# Interface mutations in a minibinder against a bacterial nucleotidyltransferase family protein

The target is a bacterial nucleotidyltransferase family protein, with the sequence: MRAKNYGESLLLMLDVADELNNLKIPYLLIGAAAVSVYGVPRASLDADAVIQIEKEDKNKLCGALKKKGLLAEVRKGGFDDPISMVIKVTDKYGNRIDLLSGIRSIKHDVFSLAKKVKFKKSTLDIAAAEDLIVMKALAGSYQDIEDIKGIIQVQGKKLNRNLLRKIIAGYGKRVQKKINSLFLK

The starting minibinder has the sequence: NREQIAQLKIQYASLERLLAEVEESLANTTDPKERKELEAQREFISANHTSTGSQIKSLEEQLQ

In silico complex, binder last:
């Protein structure tokens, strides 16, 4: 276990990522740690990730996390909830990871473009800037929109606008208009 | 919230220790592949360290 103290949720994320990789469960770091990578100053004491997990693999993941001494608490959403399942992972130091599964508004593959950071025996997968923009636009809170504006401003020409247009073509015109308006000055 | 500031300061110090470890590894590496991997780690850790510091500053200003 890499996490050894409070304030080490990113190290806990690496420990959890080892189990996700061992079980071949796709995941992406999102939230404050991800937007920080793209130059937006956001911090949280928790870490957040999206996972793509099948029903039959849930118990395997929770079992693997428990063998590492972690508490895994599953909260299922109802039929109409925007997120079908959240797995809250905590260690004995109070570090917390939220693993989000089944975000119903996402209609495209968010995993294939992941930014990968290698740590010796581990890889940390981070949401691509373009996918993070789309996911935040779908969530649509004030803070999500501010994060999108920050990513656009800092990344500038590094953003693949053609890729972003292709992604949002699979969403309705309301989503397309929302995202396109954030590039206008 | 003073408790949130205290907790973020603990996170900031942890990120400083991680960054120091990566800088030491960078100083000692002779493998170009390992160097590239360590540079990516430094970028990730440094981004989160900077963001944590900015959040602490912002919250401290709100307490005035």
């Amino acid at each position: 276990m890499r996490a050894k103290n409070y304030g080490e949720s990113l190290l806990l994320m690496l420990d959890v990522a080892d189990e996700l990789n061992n079980l071949k469960i796709p995941y992406l770091l999102i939230g404050a740690a991800a937007v920080s990578v793209y130059g937006v100053p956001r911090a949280s004491l928790d870490a957040d990730a999206v996972i793509q997990i099948e029903k039959e693999d849930k118990n395997k993941l929770c079992g693997a996390l428990k063998k590492k001494g972690l508490l895994a608490e599953v909260r299922k959403g109802g039929f109409d909830d925007p997120i079908s399942m959240v797995i809250k992972v905590t260690d004995k130091y109070g570090n917390r990871i939220d693993l989000l599964s089944g975000i119903r508004s996402i209609k495209h593959d968010v995993f294939s473009l992941a930014k990968k950071v290698k740590f010796k025996k581990s890889t940390l997968d981070i949401a691509a800037a373009e996918d993070l923009i789309v996911m935040k636009a779908l969530a649509g809170s004030y803070q999500d929109i501010e994060d999108i504006k920050g990513i656009i401003q800092v990344q500038g020409k590094k953003l693949n606008r053609n890729l972003l247009r292709k992604i949002i073509a699979g969403y309705g015109k309301r989503v397309q208009k929302k995202i396109n308006s954030l590039f206008l000055k | 919230n003073r408790e949130q500031i205290a907790q973020l300061k603990i996170q900031y110090a942890s990120l400083e220790r991680l960054l120091a470890e990566v800088e030491e590894s960078l100083a000692n590496t002779t493998d170009p592949k390992e160097r590239k991997e360590l540079e990516a780690q430094r970028e990730f850790i440094s981004a989160n360290h900077t963001s944590t510091g900015s959040q602490i500053k912002s919250l401290e200003e709100q307490l005035q």

All structures and effects on binding are computed estimates, presumably reasonable but not measured.

## The second helix and its neighbours

Round 1 introduces p.Glu37Tyr + p.Glu43Asn + p.Ile45Lys + p.Thr52Ile into the second helix of the starting binder, the initial baseline. Binder Glu37 rests on target Lys118, while the other three graze target Lys115, Phe119 and Ala43, respectively. The mutations are predicted to weaken binding greatly. No reliable pose emerges, so contacts cannot explain the loss, although removing acids and adding a lysine near target lysines may be unfavourable.

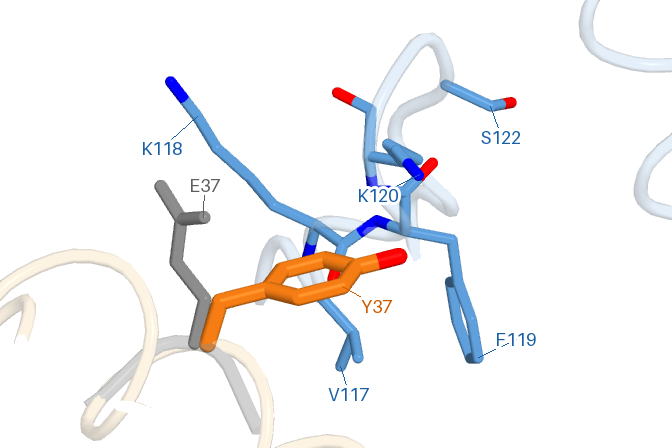
Binder p.Glu37Tyr on the baseline pose near target Lys118 and Phe119, with the old side chain gray, the new one orange and target residues blue. In every panel, a dashed line is a polar contact in that particular model; some don't hold up in repeat predictions, and the text doesn't count them.

Round 2 tests p.Ala47His + p.Ser51Phe + p.Thr52Trp. Binder Ala47 lies against target Ser36, binder Ser51 hydrogen-bonds to target Ser36 and the Arg42 backbone, and binder Thr52 skims target Ala43. Against the baseline, the variant's modelled hold is far looser. It cannot be placed with confidence, perhaps because three bulky rings do not fit where small residues sat.

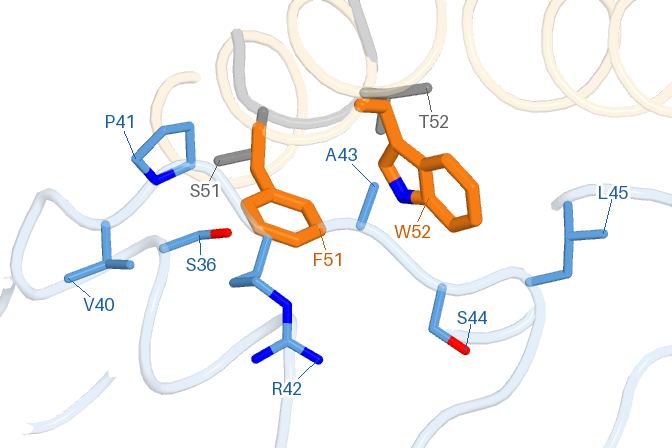
Binder p.Ser51Phe + p.Thr52Trp on the baseline pose near target Ser36, Pro41 and Ala43.

Round 3 combines p.Leu15Asn + p.Leu18Phe + p.Glu37Gln + p.Asn48Ser. On the binder's first helix, Leu15 brushes target Leu10 and Leu18 meets target Leu11; on its second, Glu37 touches target Lys118 and Asn48 touches target Leu10 and Ala33. In the prediction, the set appears to compromise binding severely. The pose is too uncertain to suggest a cause.

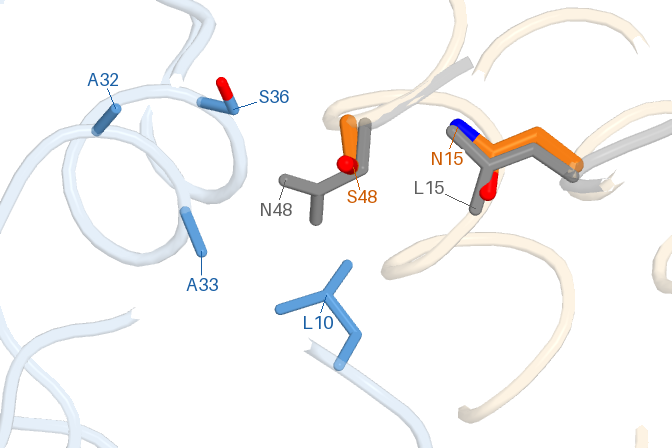
Binder p.Leu15Asn + p.Asn48Ser on the baseline pose near target Leu10, Ala33 and Ser36.

## Binder Gln11 and the hydrophobic centre

Round 4 makes p.Gln11His + p.Glu37Asp + p.Asn48His. Binder Gln11 lies against target Gly7 and Leu45 and hydrogen-bonds to the target Ser44 backbone; binder Glu37 and Asn48 contact target Lys118 and the Leu10–Ala33 pair, respectively. These mutations are expected to weaken binding markedly. Binder His11 bonds to the target Gly7 backbone instead, His48 bonds to the target Ala33 backbone, and Asp37 forms a salt bridge with target Lys118. The gains may not repay the loss of the Ser44 bond and of another between binder Ser14 and target Glu8.

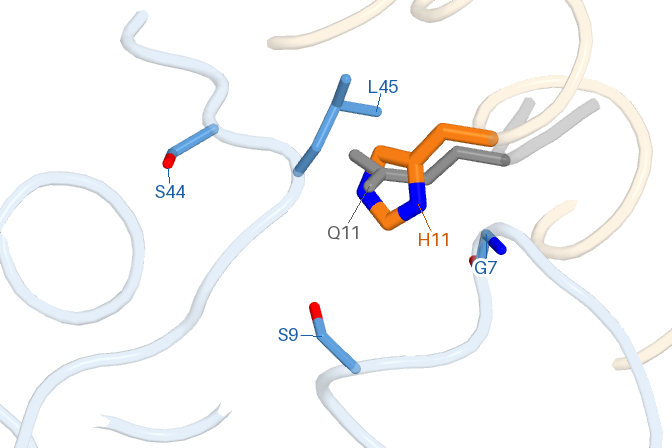
Binder p.Gln11His beside target Gly7, Ser44 and Leu45.

Round 5 applies p.Gln11Glu + p.Phe44Leu + p.Gln55Arg. Besides the backbone-bonded Gln11, this replaces binder Phe44, seated among target Leu10, Leu29, Val37, Leu124 and Ile126, and binder Gln55, which touches target Ala43. The computed grip is much looser than the baseline's. Binder Arg55 keeps its contact, but Glu11 loses the bond to target Ser44, and Leu44 scarcely reaches the hydrophobic pocket. Leucine is plausibly too small, and glutamate lacks glutamine's hydrogen-bond donor.

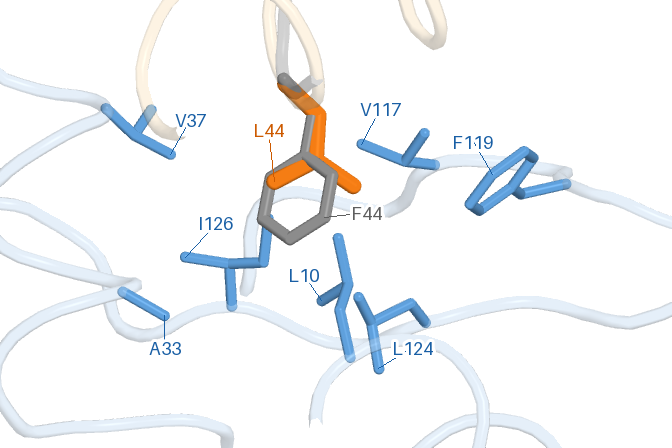
Binder p.Phe44Leu among target Leu10, Val37, Phe119 and Leu124.

Round 6 examines p.Gln11Phe + p.Phe44Tyr + p.Ile45Val, altering the binder's link to target Ser44, its pocket residue and its marginal contact with target Phe119. Predicted binding appears to suffer heavily. No dependable pose results. Phenylalanine cannot make the glutamine's hydrogen bond, and a tyrosine hydroxyl may be costly to bury in a nonpolar pocket.

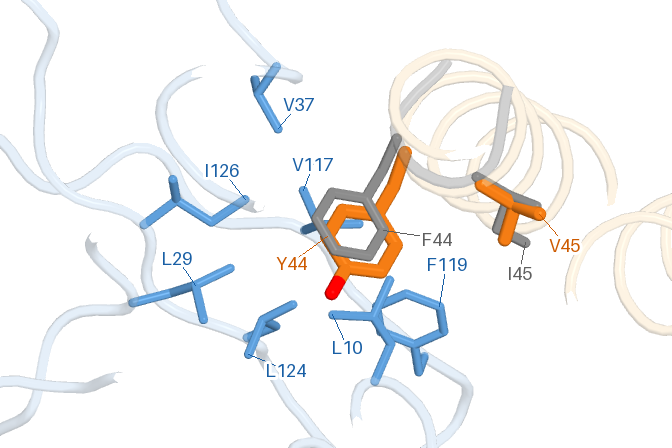
Binder p.Phe44Tyr + p.Ile45Val with target Leu10, Val37 and Phe119.

Round 7 brings p.Gln11Tyr + p.Glu37Lys + p.Ala40Ile. The original binder residues bond to target Ser44, lean on target Lys118 and graze target Val117, respectively. Relative to the baseline, the predicted hold is far weaker. With the placement uncertain, a lost backbone bond and repulsion between lysines are only possible explanations.

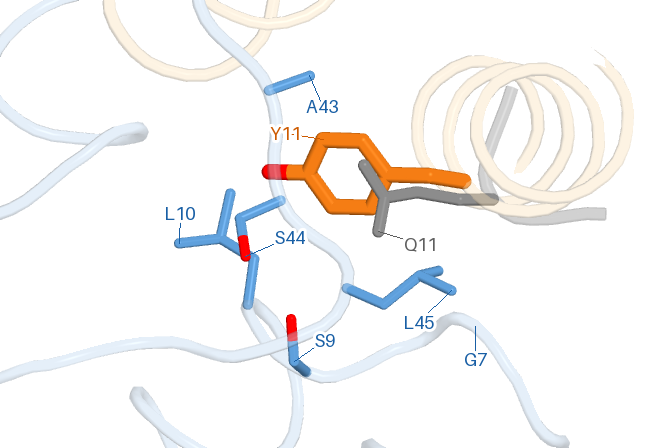
Binder p.Gln11Tyr near target Gly7, Ser44 and Leu45.

Round 8 introduces p.Ile10Ala + p.Gln11Asn + p.Gln41Glu. Binder Ile10, next to the backbone-bonded Gln11, touches target Tyr6; binder Gln41 lies along target Lys118 and Phe119, bonding to the former's backbone. The mutations are predicted to weaken binding. Binder Glu41 now bonds to the target Lys120 backbone, and Ala10 still meets target Tyr6. Binder Asn11, however, loses target Ser44 and Leu45, which suggests that the shorter amide cannot span the gap.

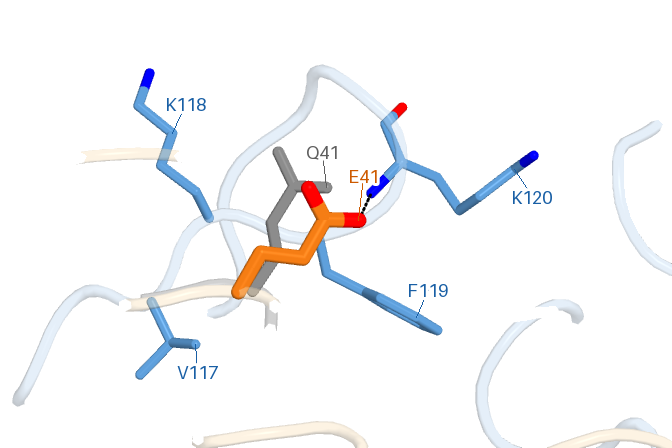
Binder p.Gln41Glu beside target Lys118, Phe119 and Lys120.

## The target's Pro41–Leu45 loop and lysine-rich strand

Round 9 tests p.Gln7Ala + p.Glu43Gln + p.Ser51Asn + p.Ser54Ala. Binder Gln7 contacts target Tyr6 and Leu45, binder Ser51 bonds to target Ser36 and Arg42, and binder Glu43 and Ser54 skim target Lys115 and Pro41, respectively. The modelled hold is looser than the baseline's. Binder Asn51 keeps the bond to target Ser36 but exchanges the Arg42 backbone for that of Val40. Binder Ile10 leaves target Tyr6 and binder Phe44 leaves target Leu10, so the larger residue at 51 may be displacing the helices.

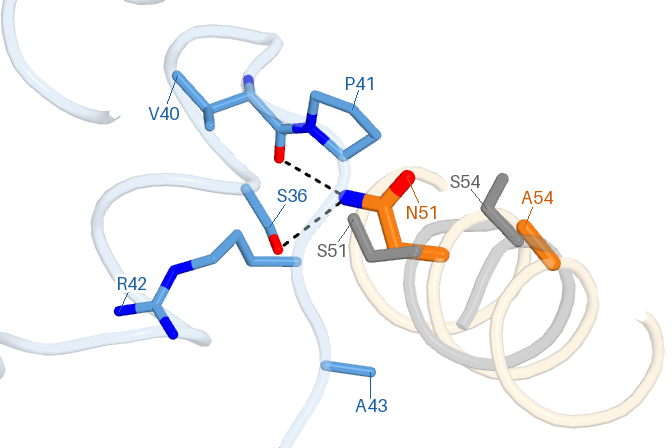
Binder p.Ser51Asn + p.Ser54Ala near target Ser36, Val40 and Pro41.

Round 10 combines p.Gln7Arg + p.Ala40Glu + p.Gln41Glu + p.Ser51Gly. Beforehand, binder Gln7 touches target Tyr6 and Leu45, Ala40 grazes target Val117, Gln41 bonds to target Lys118, and Ser51 bonds to target Ser36 and Arg42. In the prediction, the set appears to boost binding, and it becomes the baseline.

Binder Arg7 retains both neighbours, Glu41 bonds to the target Lys120 backbone, and the unchanged binder Glu21 gains a salt bridge with that lysine. Binder Gly51 gives up both serine bonds. Added negative charge probably suits the lysine-rich strand, and glycine may ease the approach to the loop, but no mutation is isolated; p.Gln41Glu also occurs in the unsuccessful round 8.

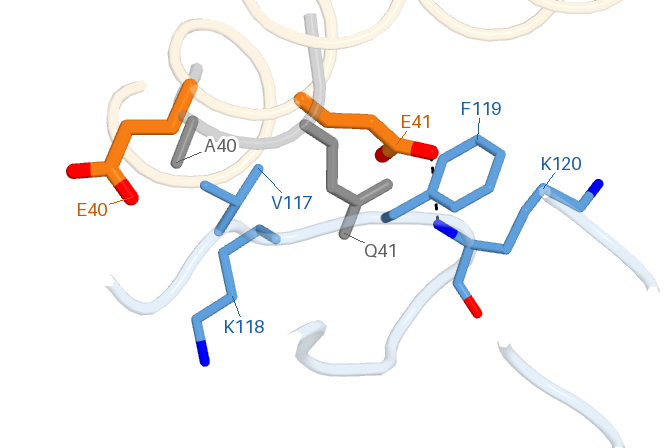
Binder p.Ala40Glu + p.Gln41Glu along target Val117 to Lys120.

Round 11 adds p.Glu37Asp + p.Asn48Tyr + p.Gln55Glu. Binder Glu37 rests on target Lys118, Asn48 on target Leu10 and Ala33, and Gln55 on target Ala43. The mutations are predicted to strengthen binding, and all three are carried forward.

Binder Tyr48 keeps the asparagine's partners, extends to target Ser36, Arg42 and Ala43, and bonds to the target Ser44 backbone. Binder Glu40 gains a salt bridge with target Lys115, Asp37 stays on target Lys118, and Glu55 disengages. The ring probably fills space between the target's helix and loop that asparagine leaves open, although its contribution is not tested alone.

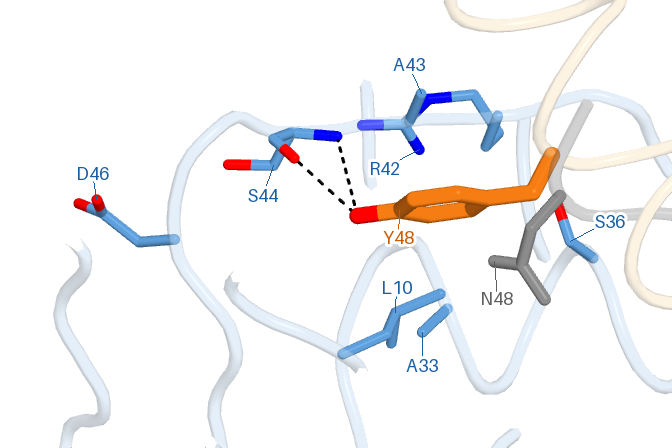
Binder p.Asn48Tyr among target Leu10, Ala33, Arg42 and Ser44.

Round 12 makes p.Gln11Glu + p.Glu34Asp + p.Glu41Ala. Binder Gln11 and Glu41 bond to the backbones of target Ser44 and Lys120, respectively, while binder Glu34 has no stable partner. Against the new baseline, the computed hold is far looser. Both bonds vanish, leaving binder Glu11 on target Gly7 and Ala41 on target Phe119. Either loss could matter, though the result echoes every earlier replacement of Gln11.

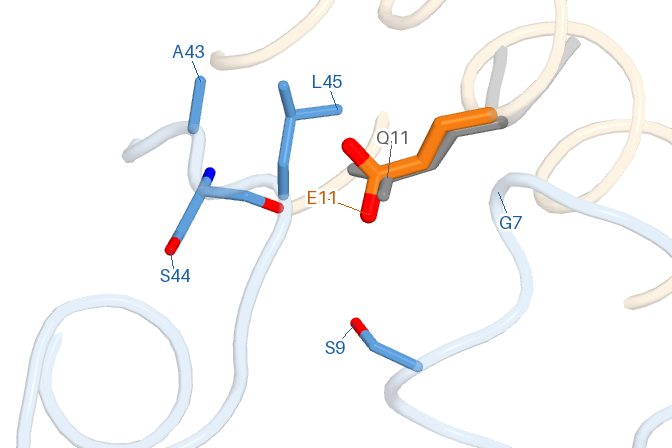
Binder p.Gln11Glu beside target Gly7, Ser44 and Leu45.

Round 13 applies p.Arg7Gln + p.Thr29Ser + p.Asp37Glu + p.Glu41Leu. Binder Arg7 touches target Tyr6 and Leu45, Thr29 sits in a loop without steady contact, Asp37 meets target Lys118, and Glu41 spans target Lys118 to Lys120. The predicted effect appears roughly neutral, and the baseline stands. Binder Gln7 keeps only target Leu45, and Leu41 only target Phe119. The Lys120 backbone bond thus seems dispensable, at least with leucine present, which points toward Gln11 as the costlier loss in round 12.

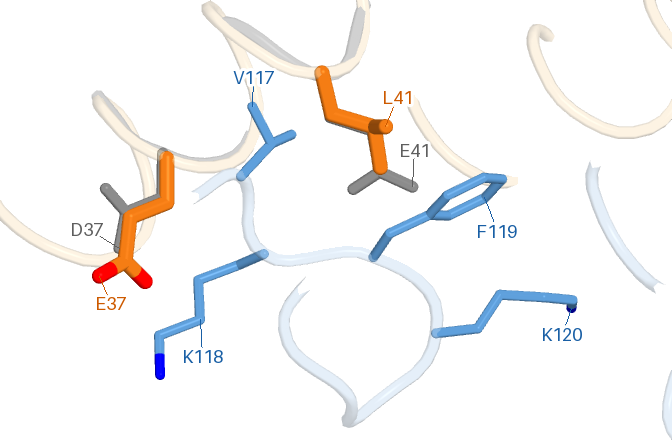
Binder p.Asp37Glu + p.Glu41Leu beside target Lys118, Phe119 and Lys120.

## The aromatic contacts and their flanks

Round 14 examines p.Ile10Arg + p.Ile45Val + p.Tyr48Phe. Binder Ile10 contacts target Tyr6, Ile45 contacts target Phe119, and Tyr48 lies between the target's helix and loop, bonded to Ser44. The mutations are expected to leave binding about as it is, and are not retained. Binder Arg10 and Val45 preserve their contacts, while Phe48 still covers target Leu10, Ala33, Ser36 and Ala43 without the hydrogen bond. The ring therefore seems to matter more than its hydroxyl.

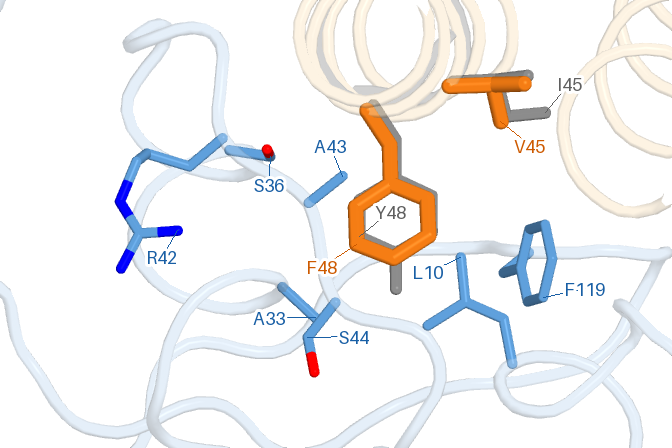
Binder p.Ile45Val + p.Tyr48Phe with target Leu10, Ala33, Ser44 and Phe119.

Round 15 tests p.Glu40Lys + p.Thr50Ala + p.Thr52Leu. Binder Glu40 pairs with target Lys115 and rests on target Val117, Thr50 touches target Pro41, and Thr52 grazes target Ala43. The variant's modelled grip is looser than the baseline's. Binder Ala50 and Leu52 both contact the target loop, but Lys40 has no lasting partner, and binder Phe44 and Tyr48 lose some packing. Charge reversal beside target Lys115 is a likely contributor.

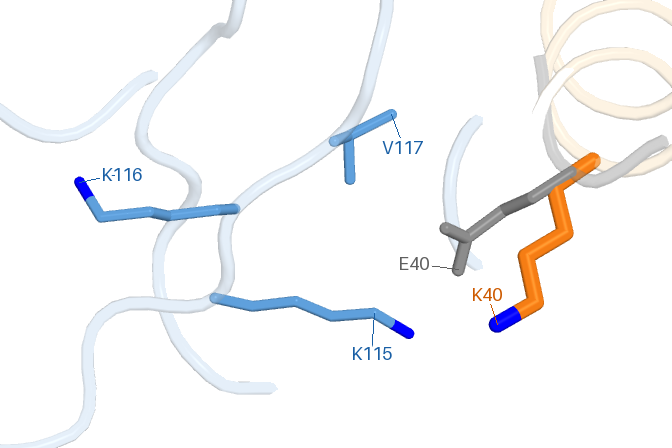
Binder p.Glu40Lys near target Lys115, Lys116 and Val117.

Round 16 brings p.Asp37Ala + p.Leu38Arg + p.Glu40Gly + p.Glu41Tyr. The three binder acids line the target from Lys115 to Lys120, whereas binder Leu38 makes no regular contact. Computed binding appears badly compromised. Of the four new residues, only Tyr41 keeps a firm contact, with target Phe119, which binder Leu18 and Phe44 both lose. Removing three acids and adding arginine probably undoes the charge complementarity, and glycine may also loosen the helix here.

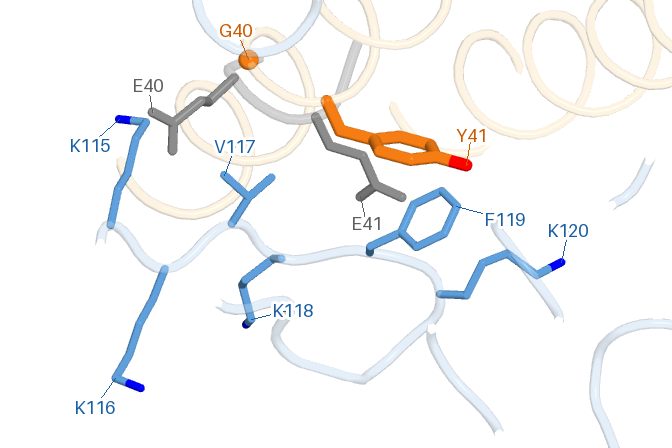
Binder p.Glu40Gly + p.Glu41Tyr along target Lys115 to Lys120.

Round 17 introduces p.Arg17Met + p.Glu41Gln + p.Phe44Met + p.Tyr48Leu. Binder Arg17 brushes target Glu8, Glu41 bonds to target Lys120, and the two rings share target Leu10, Ala33 and Ser36. The mutations are predicted to weaken binding greatly. The binder adopts another pose, with Met17 on target Val37, Val117 and Phe119 and the other three new residues disengaged. Flexible aliphatic chains apparently fail to anchor the helix as the rings do.

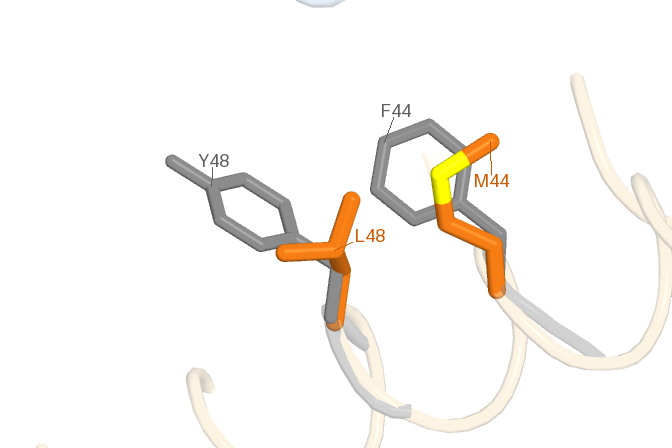
Binder p.Phe44Met + p.Tyr48Leu, with the baseline binder laid onto the variant's pose and no target residues drawn.

Round 18 combines p.Leu8Met + p.Ser14Ile + p.Glu21Arg on the first helix. Binder Leu8 touches target Leu45, Ser14 skims target Gly7 and Glu8, and Glu21 pairs with target Lys120. The predicted hold is neither clearly firmer nor looser, so the baseline remains. Binder Met8 adds target Ser44 and Ile14 settles on target Glu8, while Arg21 loses the salt bridge. The extra packing may offset that loss, or all three changes may matter little.

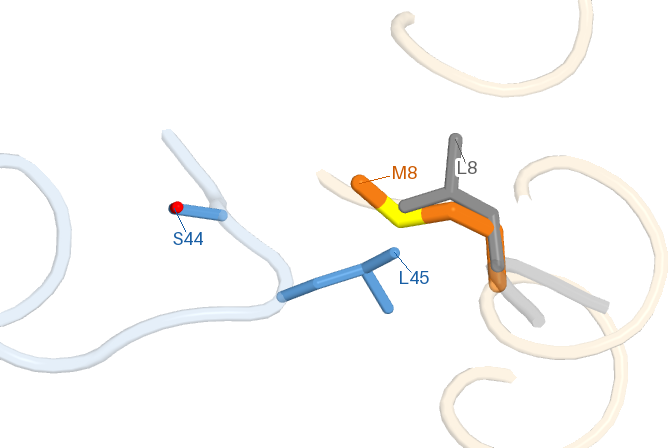
Binder p.Leu8Met beside target Ser44 and Leu45.

## The interface as a whole

The best design is that of round 11, which carries p.Gln7Arg + p.Glu37Asp + p.Ala40Glu + p.Gln41Glu + p.Asn48Tyr + p.Ser51Gly + p.Gln55Glu. Its interface is confidently modelled, and it is predicted to bind far better than the starting design.

Its sequence is: NREQIARLKIQYASLERLLAEVEESLANTTDPKERKDLEEEREFISAYHTGTGSEIKSLEEQLQ

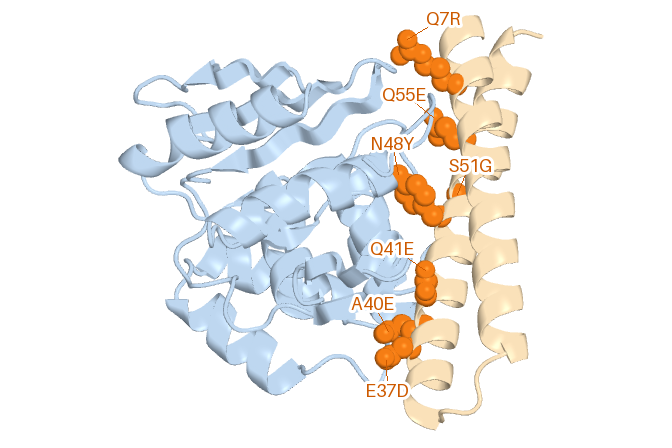
The whole final complex, with the target pale blue, the binder pale orange and side chains that differ from the start as orange spheres.

Because mutations always arrive in groups, preferences at single positions remain inferences. The predictions favour two aromatic anchors on the binder: phenylalanine at 44, in the pocket around target Leu10, Val37 and Leu124, and tyrosine or phenylalanine at 48, between target Ala33 and Ala43. They also favour glutamine at 11, bonded to the target Ser44 backbone, since every variant that replaces it fares worse. Acidic residues suit the face opposite the target's lysines, particularly binder Glu40 near target Lys115, with aspartate or glutamate at 37. Binder position 41 accepts glutamate or leucine against target Phe119, and positions 7, 8, 10, 14, 21 and 45 tolerate some change.

The predictions favour a very small residue at binder position 51 and disfavour crowding 47, 51 and 52 with large rings. They likewise argue against replacing the aromatic anchors with aliphatic chains, adding a hydroxyl at 44, and stripping acids from, or adding lysines to, the stretch of the second helix that faces the target's lysine-rich strand.